Scientist: The target is an ABM domain-containing protein from Pleosporales, possibly just one domain of it. Where does our 63-residue minibinder sit?

Colleague: Across a helical stretch, a neighbouring strand and the loop between them. All the structures and binding changes here come from computation, and none is measured.

Scientist: The target sequence is: MPSKPGAIVTVLYRRTSDLTFNAAYYLSTHIPLFTEKWTPHGLLGATLCEATADSEFAYTVVTEWKDAEGFSTAMKDEQESKIIMNDVPNFTSGAPIFVVGKILSKNTAEKI

The starting binder, our current lead, is: MPREEWRELLESIRELMALLDDPEGREEARRRYRERMARYRSSPELAQYAEALEVAYRQVLGE

Computed backbone of the complex, before any changes:
């Protein structure tokens, strides 16, 4: 069974003077919530990053998926999407910008 | 920030994606996108929603 990602969906939160983002809640509550619902659709992992201070984005989330079609299926599921969407205002005031990328190539230095 | 605008943005993205399952859904998706964008662009408070919706729309429709 392939466990290598075929797609990356990057979520970006633009740095604005009024952005709020509760990283502790994201890690403790939001990640487990969407992991449960999206793993059956091919979600392989998620990484939350606080961007450097000079970036126009304050927070980014890199999600890895078996393929982009799994992400599309997950987003189209009305019941699951409502559960996950209803949680977003609990951790941020920002509108998520997402970019779906099919992986064309991955060049990895030695990694554990 | 209004929670209702959050739900509307994400539901709009889901609806756009669902319309593409219908071979004739592309024009309806464009119509809904234009209507929603007009609302988001009418107010500075909604500008971030316009950006998010535009990025999603272009990826979903390949435009």
């Amino acid at each position: 069974m392939p466990s290598k990602p075929g797609a990356i969906v990057t979520v970006l939160y633009r740095r604005t003077s009024d952005l709020t983002f509760n990283a502790a809640y994201y890690l403790s509550t939001h990640i487990p919530l969407f992991t449960e619902k999206w793993t059956p659709h091919g979600l392989l992992g998620a990484t939350l990053c606080e961007a450097t201070a000079d970036s126009e984005f304050a927070y980014t989330v890199v999600t890895e998926w078996k393929d982009a079609e799994g992400f599309s299926t997950a987003m189209k599921d009305e019941q699951e999407s409502k559960i996950i969407m209803n949680d977003v205002p609990n951790f941020t005031s920002g509108a998520p910008i997402f970019v779906v990328g099919k992986i064309l190539s991955k060049n990895t230095a030695e990694k554990i | 920030m209004p929670r209702e605008e959050w739900r509307e943005l994400l539901e709009s993205i889901r609806e756009l994606m669902a319309l593409l399952d219908d071979p004739e859904g592309r024009e309806e998706a464009r119509r809904r996108y234009r209507e929603r964008m007009a609302r988001y662009r009418s107010s500075p408070e909604l500008a971030q929603y316009a950006e998010a919706l535009e990025v999603a729309y272009r990826q979903v429709l390949g435009e």

Take M17S/Q59M. Binder Met17, in helix 1, lies against target Ser72, Met75 and Lys76. Gln59, in helix 3, hydrogen-bonds to the target backbone at Phe98 and Val100. Is predicted binding better or worse?

Colleague: Worse. No reliable bound arrangement emerges. Serine gives up nonpolar bulk and methionine lacks glutamine's hydrogen-bonding amide, so either could be responsible.

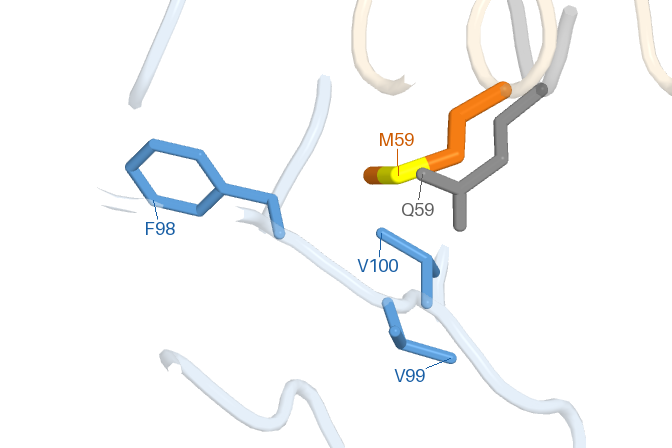
Q59M beside target Phe98, Val99 and Val100, with the old side chain gray, the new one orange and target residues blue. Only one of the repeated predictions is pictured each time, with dashes for its possible hydrogen bonds; some don't hold up in repeat predictions, and the text doesn't count them.

Scientist: In R3G/L10K, the binder's loop residue Arg3 touches target Pro89 and hydrogen-bonds to Asn90, while Leu10 in helix 1 meets target Met85. How would you rate it for predicted affinity?

Colleague: Negative, most likely. Again the model cannot place the binder with confidence. Lysine may put a charge against a greasy surface, though losing the arginine could also matter.

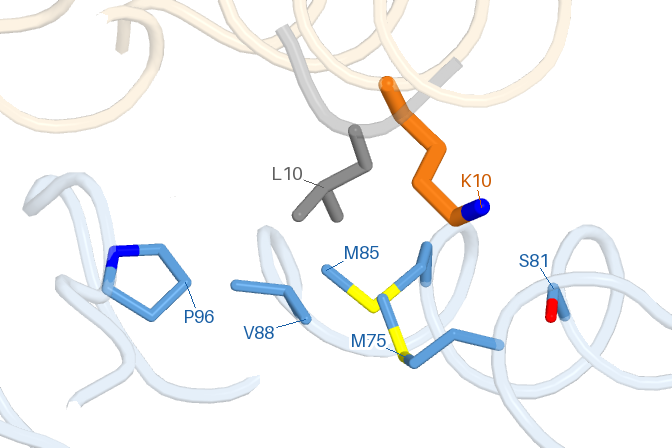
L10K near target Met85, Val88 and Pro96.

Scientist: R7S/R14I changes helix 1, where Arg7 grazes target Asn86 and Arg14 rests on target Lys76 and Glu78. Which way would binding move?

Colleague: Sharply upward, in the prediction. Ser7 has no lasting contact, Ile14 settles on target Met75, Ser81 and Met85, and binder Leu10 and Met17 reach target Pro96 and Phe71, respectively. Better nonpolar seating may explain it, but neither mutation can take the credit alone. Both enter the current lead.

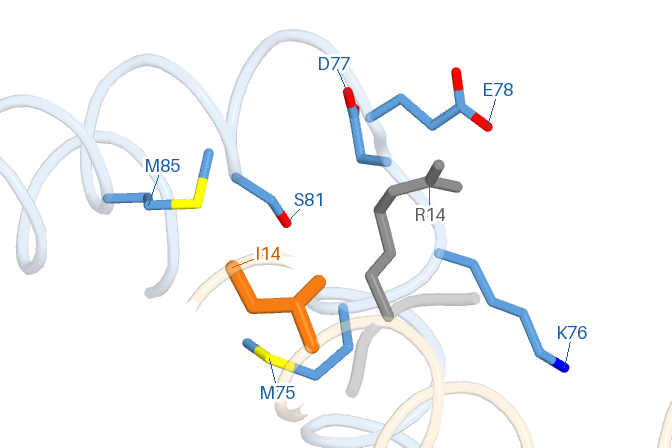
R14I among target Met75, Lys76, Glu78, Ser81 and Met85.

Scientist: Binder Trp6, in helix 1, covers target Val88, Pro89 and Ser93 through Ala95. Does W6F bind better or worse than the current lead?

Colleague: Better, the model says, so we keep it. Phe6 holds those contacts except Ala95, and binder Glu11 now touches target Met85. The smaller ring probably fits this turn of the target more comfortably.

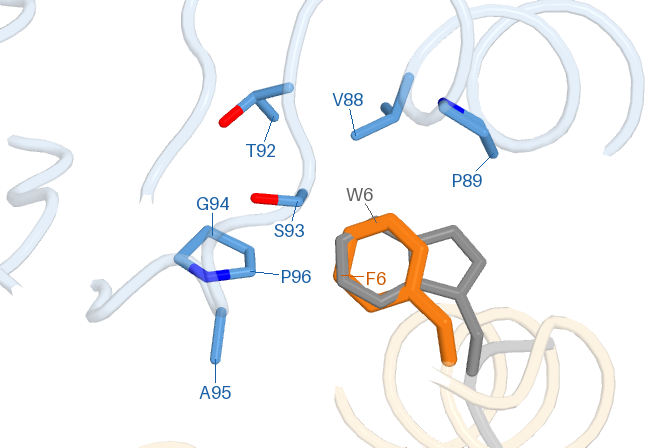
W6F against target Val88, Pro89, Ser93, Gly94 and Ala95.

Scientist: Now L10E/I14V. Binder Leu10 nestles against target Met85, Val88 and Pro96, and Ile14 against Met75, Ser81 and Met85. Positive, negative or null?

Colleague: Strongly negative for predicted affinity, with no dependable docked structure. Burying glutamate among nonpolar residues should be costly, which would fit the lysine result there. The shorter valine may contribute too.

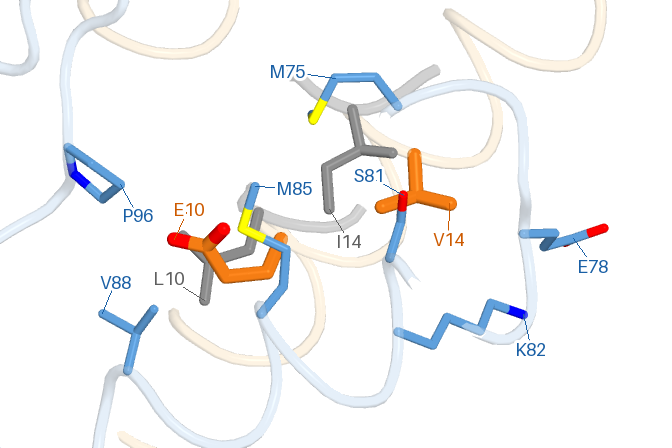
L10E/I14V with target Met75, Ser81, Met85, Val88 and Pro96.

Scientist: In helix 3, Gln48 hydrogen-bonds to the backbone of target Ala95, and Tyr49 leans on that alanine. Where does Q48L/Y49E move binding?

Colleague: It is predicted to stay put, so the current lead stands. Leu48 only brushes target Arg14, Thr16 and Ala95, and Glu49 hardly reaches Ala95. The original contacts at this edge seem to contribute little.

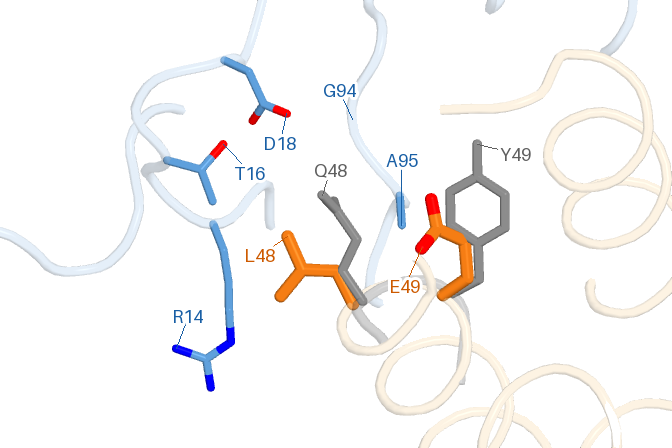
Q48L/Y49E near target Arg14, Thr16 and Ala95.

Scientist: What about L19F/Q59N? Binder Leu19, in helix 1, skims target Ser72. Gln59 bonds to the backbone of target Phe98 and Val100 and touches Val99. Better or worse?

Colleague: Far worse, as modelled. Phe19 finds no stable partner. Asn59 keeps the backbone bonds but packs against Val100 instead, and binder Leu20 and Asp22 lose target Phe71 and Lys76, respectively. The shorter amide might shift the binder, though the phenylalanine could too.

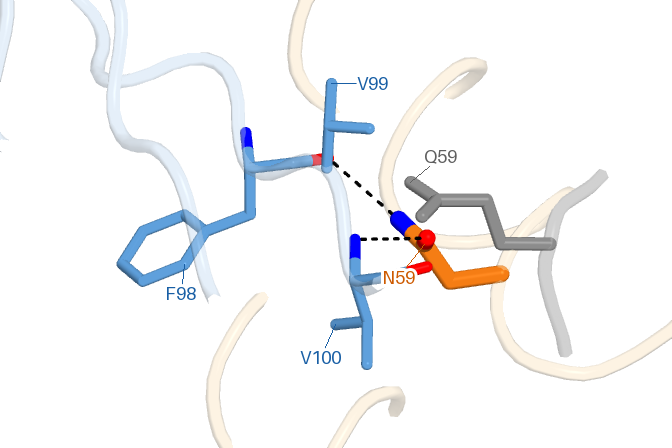
Q59N beside target Phe98, Val99 and Val100.

Scientist: Consider L20Y/Y49R. Binder Leu20, late in helix 1, contacts target Phe71 and Val100, and Tyr49 contacts target Ala95. What is your rating?

Colleague: Very negative, by the prediction. Tyr20 keeps Val100 and makes a backbone hydrogen bond with target Ser72, but loses Phe71. Arg49 gains a salt bridge to target Asp18 and a bond to Ser93's backbone. Perhaps tyrosine is too bulky here. Whatever the cause, the new polar bonds don't compensate.

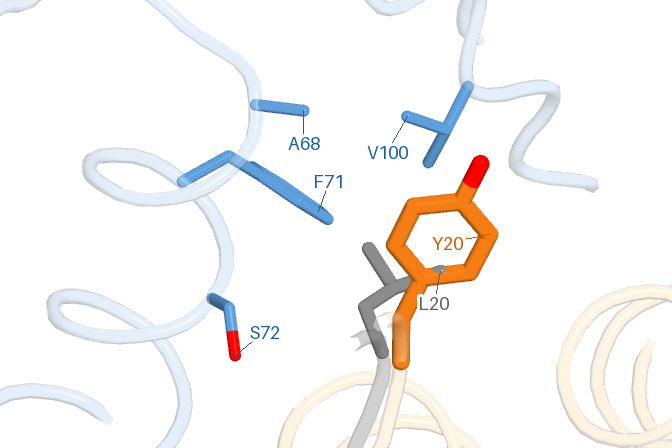
L20Y near target Phe71, Ser72 and Val100.

Scientist: I13L/A18L alters helix 1. Ile13 touches target Phe98, while Ala18 sits against target Met75 and Lys76, with a backbone hydrogen bond involving Ser72. In which direction does binding go?

Colleague: Steeply downward, in the model. Leu13 slips off Phe98, Leu18 retains only Lys76, and binder Ile14 loses target Met75. Extra bulk at 18 may push the helix away, or position 13 may need isoleucine's particular branching.

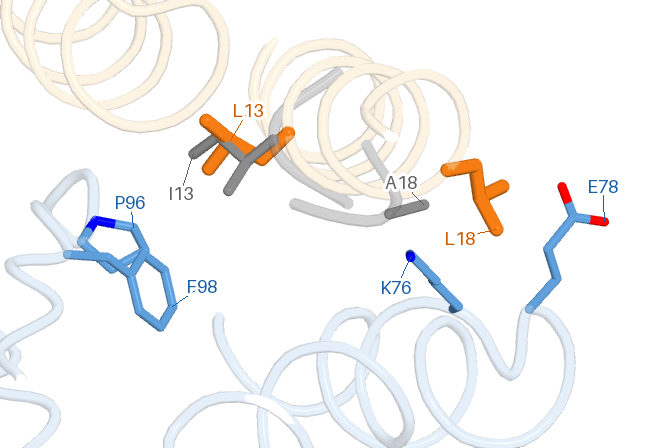
I13L/A18L, with the old binder laid onto the new pose, near target Lys76, Glu78, Pro96 and Phe98.

Scientist: Take I14R/D21S. Binder Ile14 lies on target Met75, Ser81 and Met85. Asp21, at the end of helix 1, hydrogen-bonds to target Ser72 and sits near the similarly charged Glu69. Better or worse than the current lead?

Colleague: Better, in the prediction, and both mutations carry forward. Arg14 covers the same patch, bonds to Met75's backbone and forms a salt bridge with target Glu78, despite the positive Lys82 nearby. Ser21 keeps the Ser72 bond without repelling Glu69, and binder Met17 reaches target Phe98 and Val100. Improved charge matching is plausible, though the shares are unknown. Since arginine is back, the earlier gain may have owed more to R7S than to isoleucine.

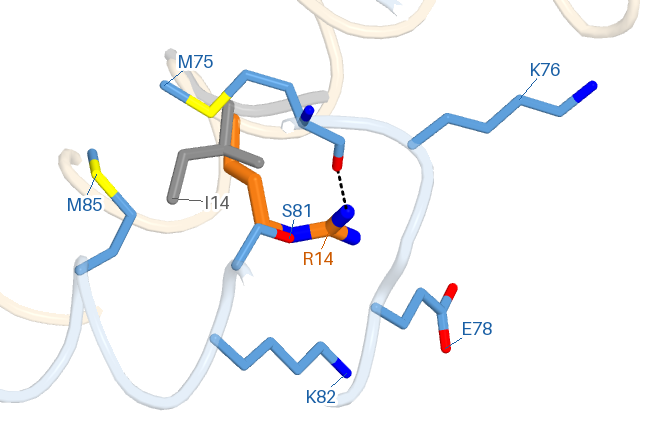
I14R among target Met75, Glu78, Ser81, Lys82 and Met85.

Scientist: How do you rate Q59N alone? Binder Gln59 is still bonded to the backbone of target Phe98 and Val100.

Colleague: Negative for computed affinity, most likely. Asn59 bonds to and touches Val100 but loses Phe98. Being one carbon shorter, it probably spans this strand edge less well, and may account for part of the L19F/Q59N drop.

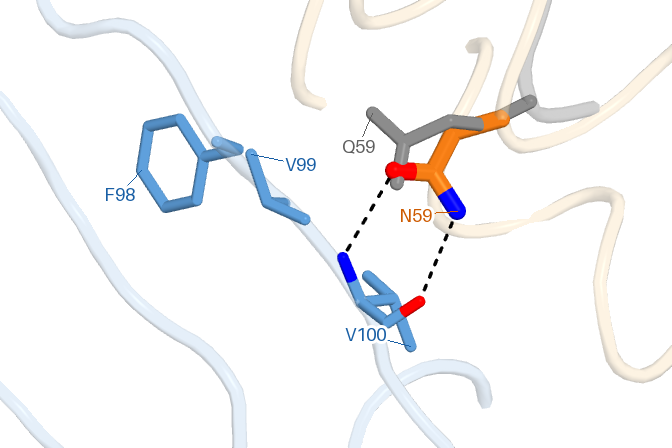
Q59N alongside target Phe98, Val99 and Val100.

Scientist: Y49F removes the hydroxyl from the binder ring resting on target Ala95. Would binding move?

Colleague: No real movement is predicted, and we keep tyrosine. Phe49 touches Ala95 just the same, so the hydroxyl appears dispensable.

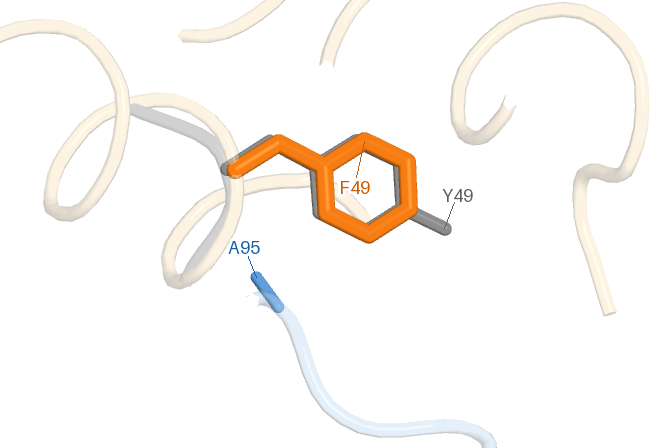
Y49F next to target Ala95.

Scientist: Binder Glu54, in helix 3, has no consistent target contact. Does E54R leave binding better or worse?

Colleague: Neither; modelled binding looks about equal, and the current lead stays. Arg54 doesn't engage the target either, which is presumably why reversing the charge matters so little.

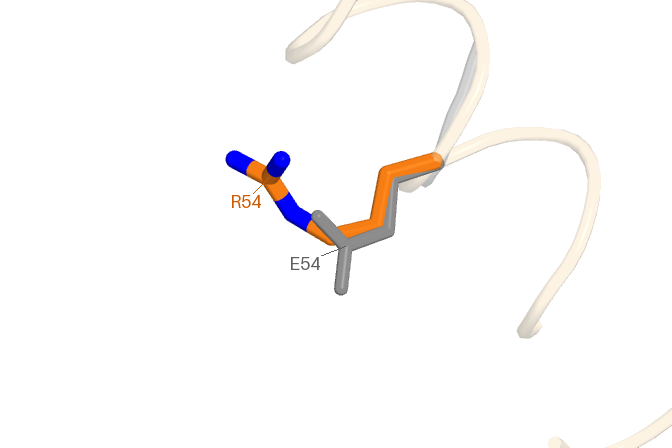
E54R, with no target residue close enough to be drawn.

Scientist: With Q48Y/Y49W, the binder's Gln48 starts out bonded to the backbone of target Ala95, and Tyr49 touches that residue. Positive, negative or null?

Colleague: Likely negative, according to the model. Tyr48 loses the bond and just skims target Asp18 and Ser93, while Trp49 stays on Ala95. Q48L/Y49E gave up that bond without harm, so crowding by the larger rings seems the likelier cause.

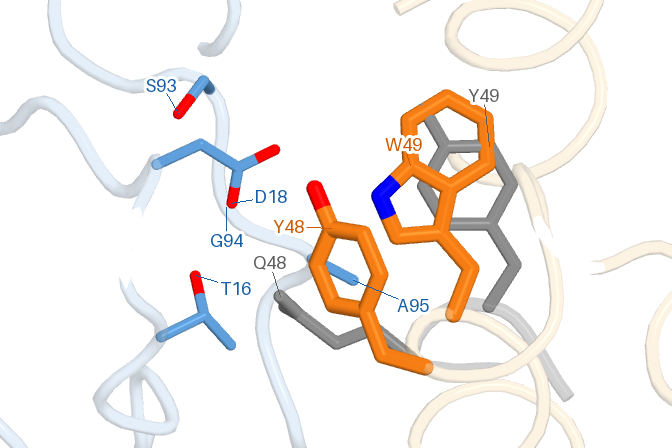
Q48Y/Y49W near target Asp18, Ser93 and Ala95.

Scientist: Then A18F/V55N. Binder Ala18 lies close against target Ser72, Met75 and Lys76, and Val55 in helix 3 rests on target Ile97. Which way does it go?

Colleague: Far downward, as computed. Phe18 keeps its neighbours, and Asn55 stays on Ile97 while adding a bond to target Phe98's backbone. But binder Arg14 loses its salt bridge to target Glu78. Bulk at 18 is again a suspect, as is a polar group against isoleucine.

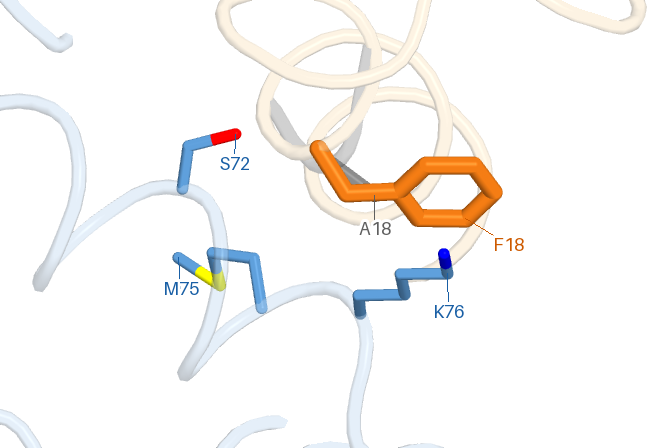
A18F against target Ser72, Met75 and Lys76.

Scientist: Binder Ser42, in helix 2, makes no regular contact with the target. Is S42A better or worse?

Colleague: Neither, by the prediction, so it isn't adopted. Ala42 also stays clear of the target, and the contact shifts elsewhere seem to matter little.

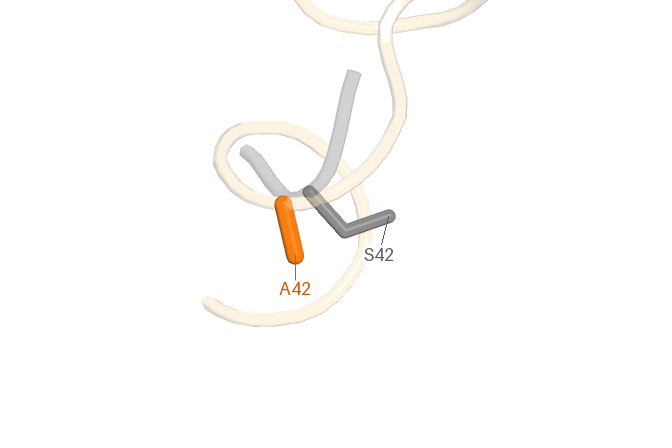
S42A, with no target residue near enough to be shown.

Scientist: Which design comes out best overall?

Colleague: The one carrying W6F, R7S and D21S, with position 14 back at arginine. It has a confidently modelled interface and is predicted to bind far better than the start.

Its sequence is: MPREEFSELLESIRELMALLSDPEGREEARRRYRERMARYRSSPELAQYAEALEVAYRQVLGE

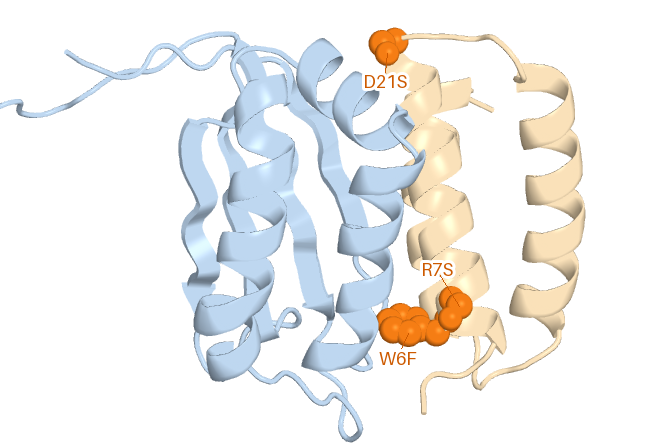
The whole final complex, with the target pale blue, the binder pale orange and side chains that differ from the start as orange spheres.

Scientist: So what does this target want from a binder?

Colleague: The predictions favor a nonpolar face on helix 1. Binder Phe6 covers target Val88 and Pro89, Leu10 meets Met85 and Pro96, Ile13 meets Phe98, and Met17 reaches Phe71 and Met75. Position 14 suits a side chain that can cover target Met75 and Met85, with arginine also reaching Glu78. The favored design has serine at 7, alanine at 18, leucine at 20 and an uncharged serine at 21, near target Glu69. On helix 3, it has valine at 55 against target Ile97 and a glutamine at 59, long enough to bond along the strand's backbone.

The predictions argue against shortening Gln59. More tentatively, because these mutations came in pairs, they disfavor charge at 10, bulk at 18 or 20, and large rings together at 48 and 49. The changes tried at 42 and 54, away from the target, offer no predicted gain.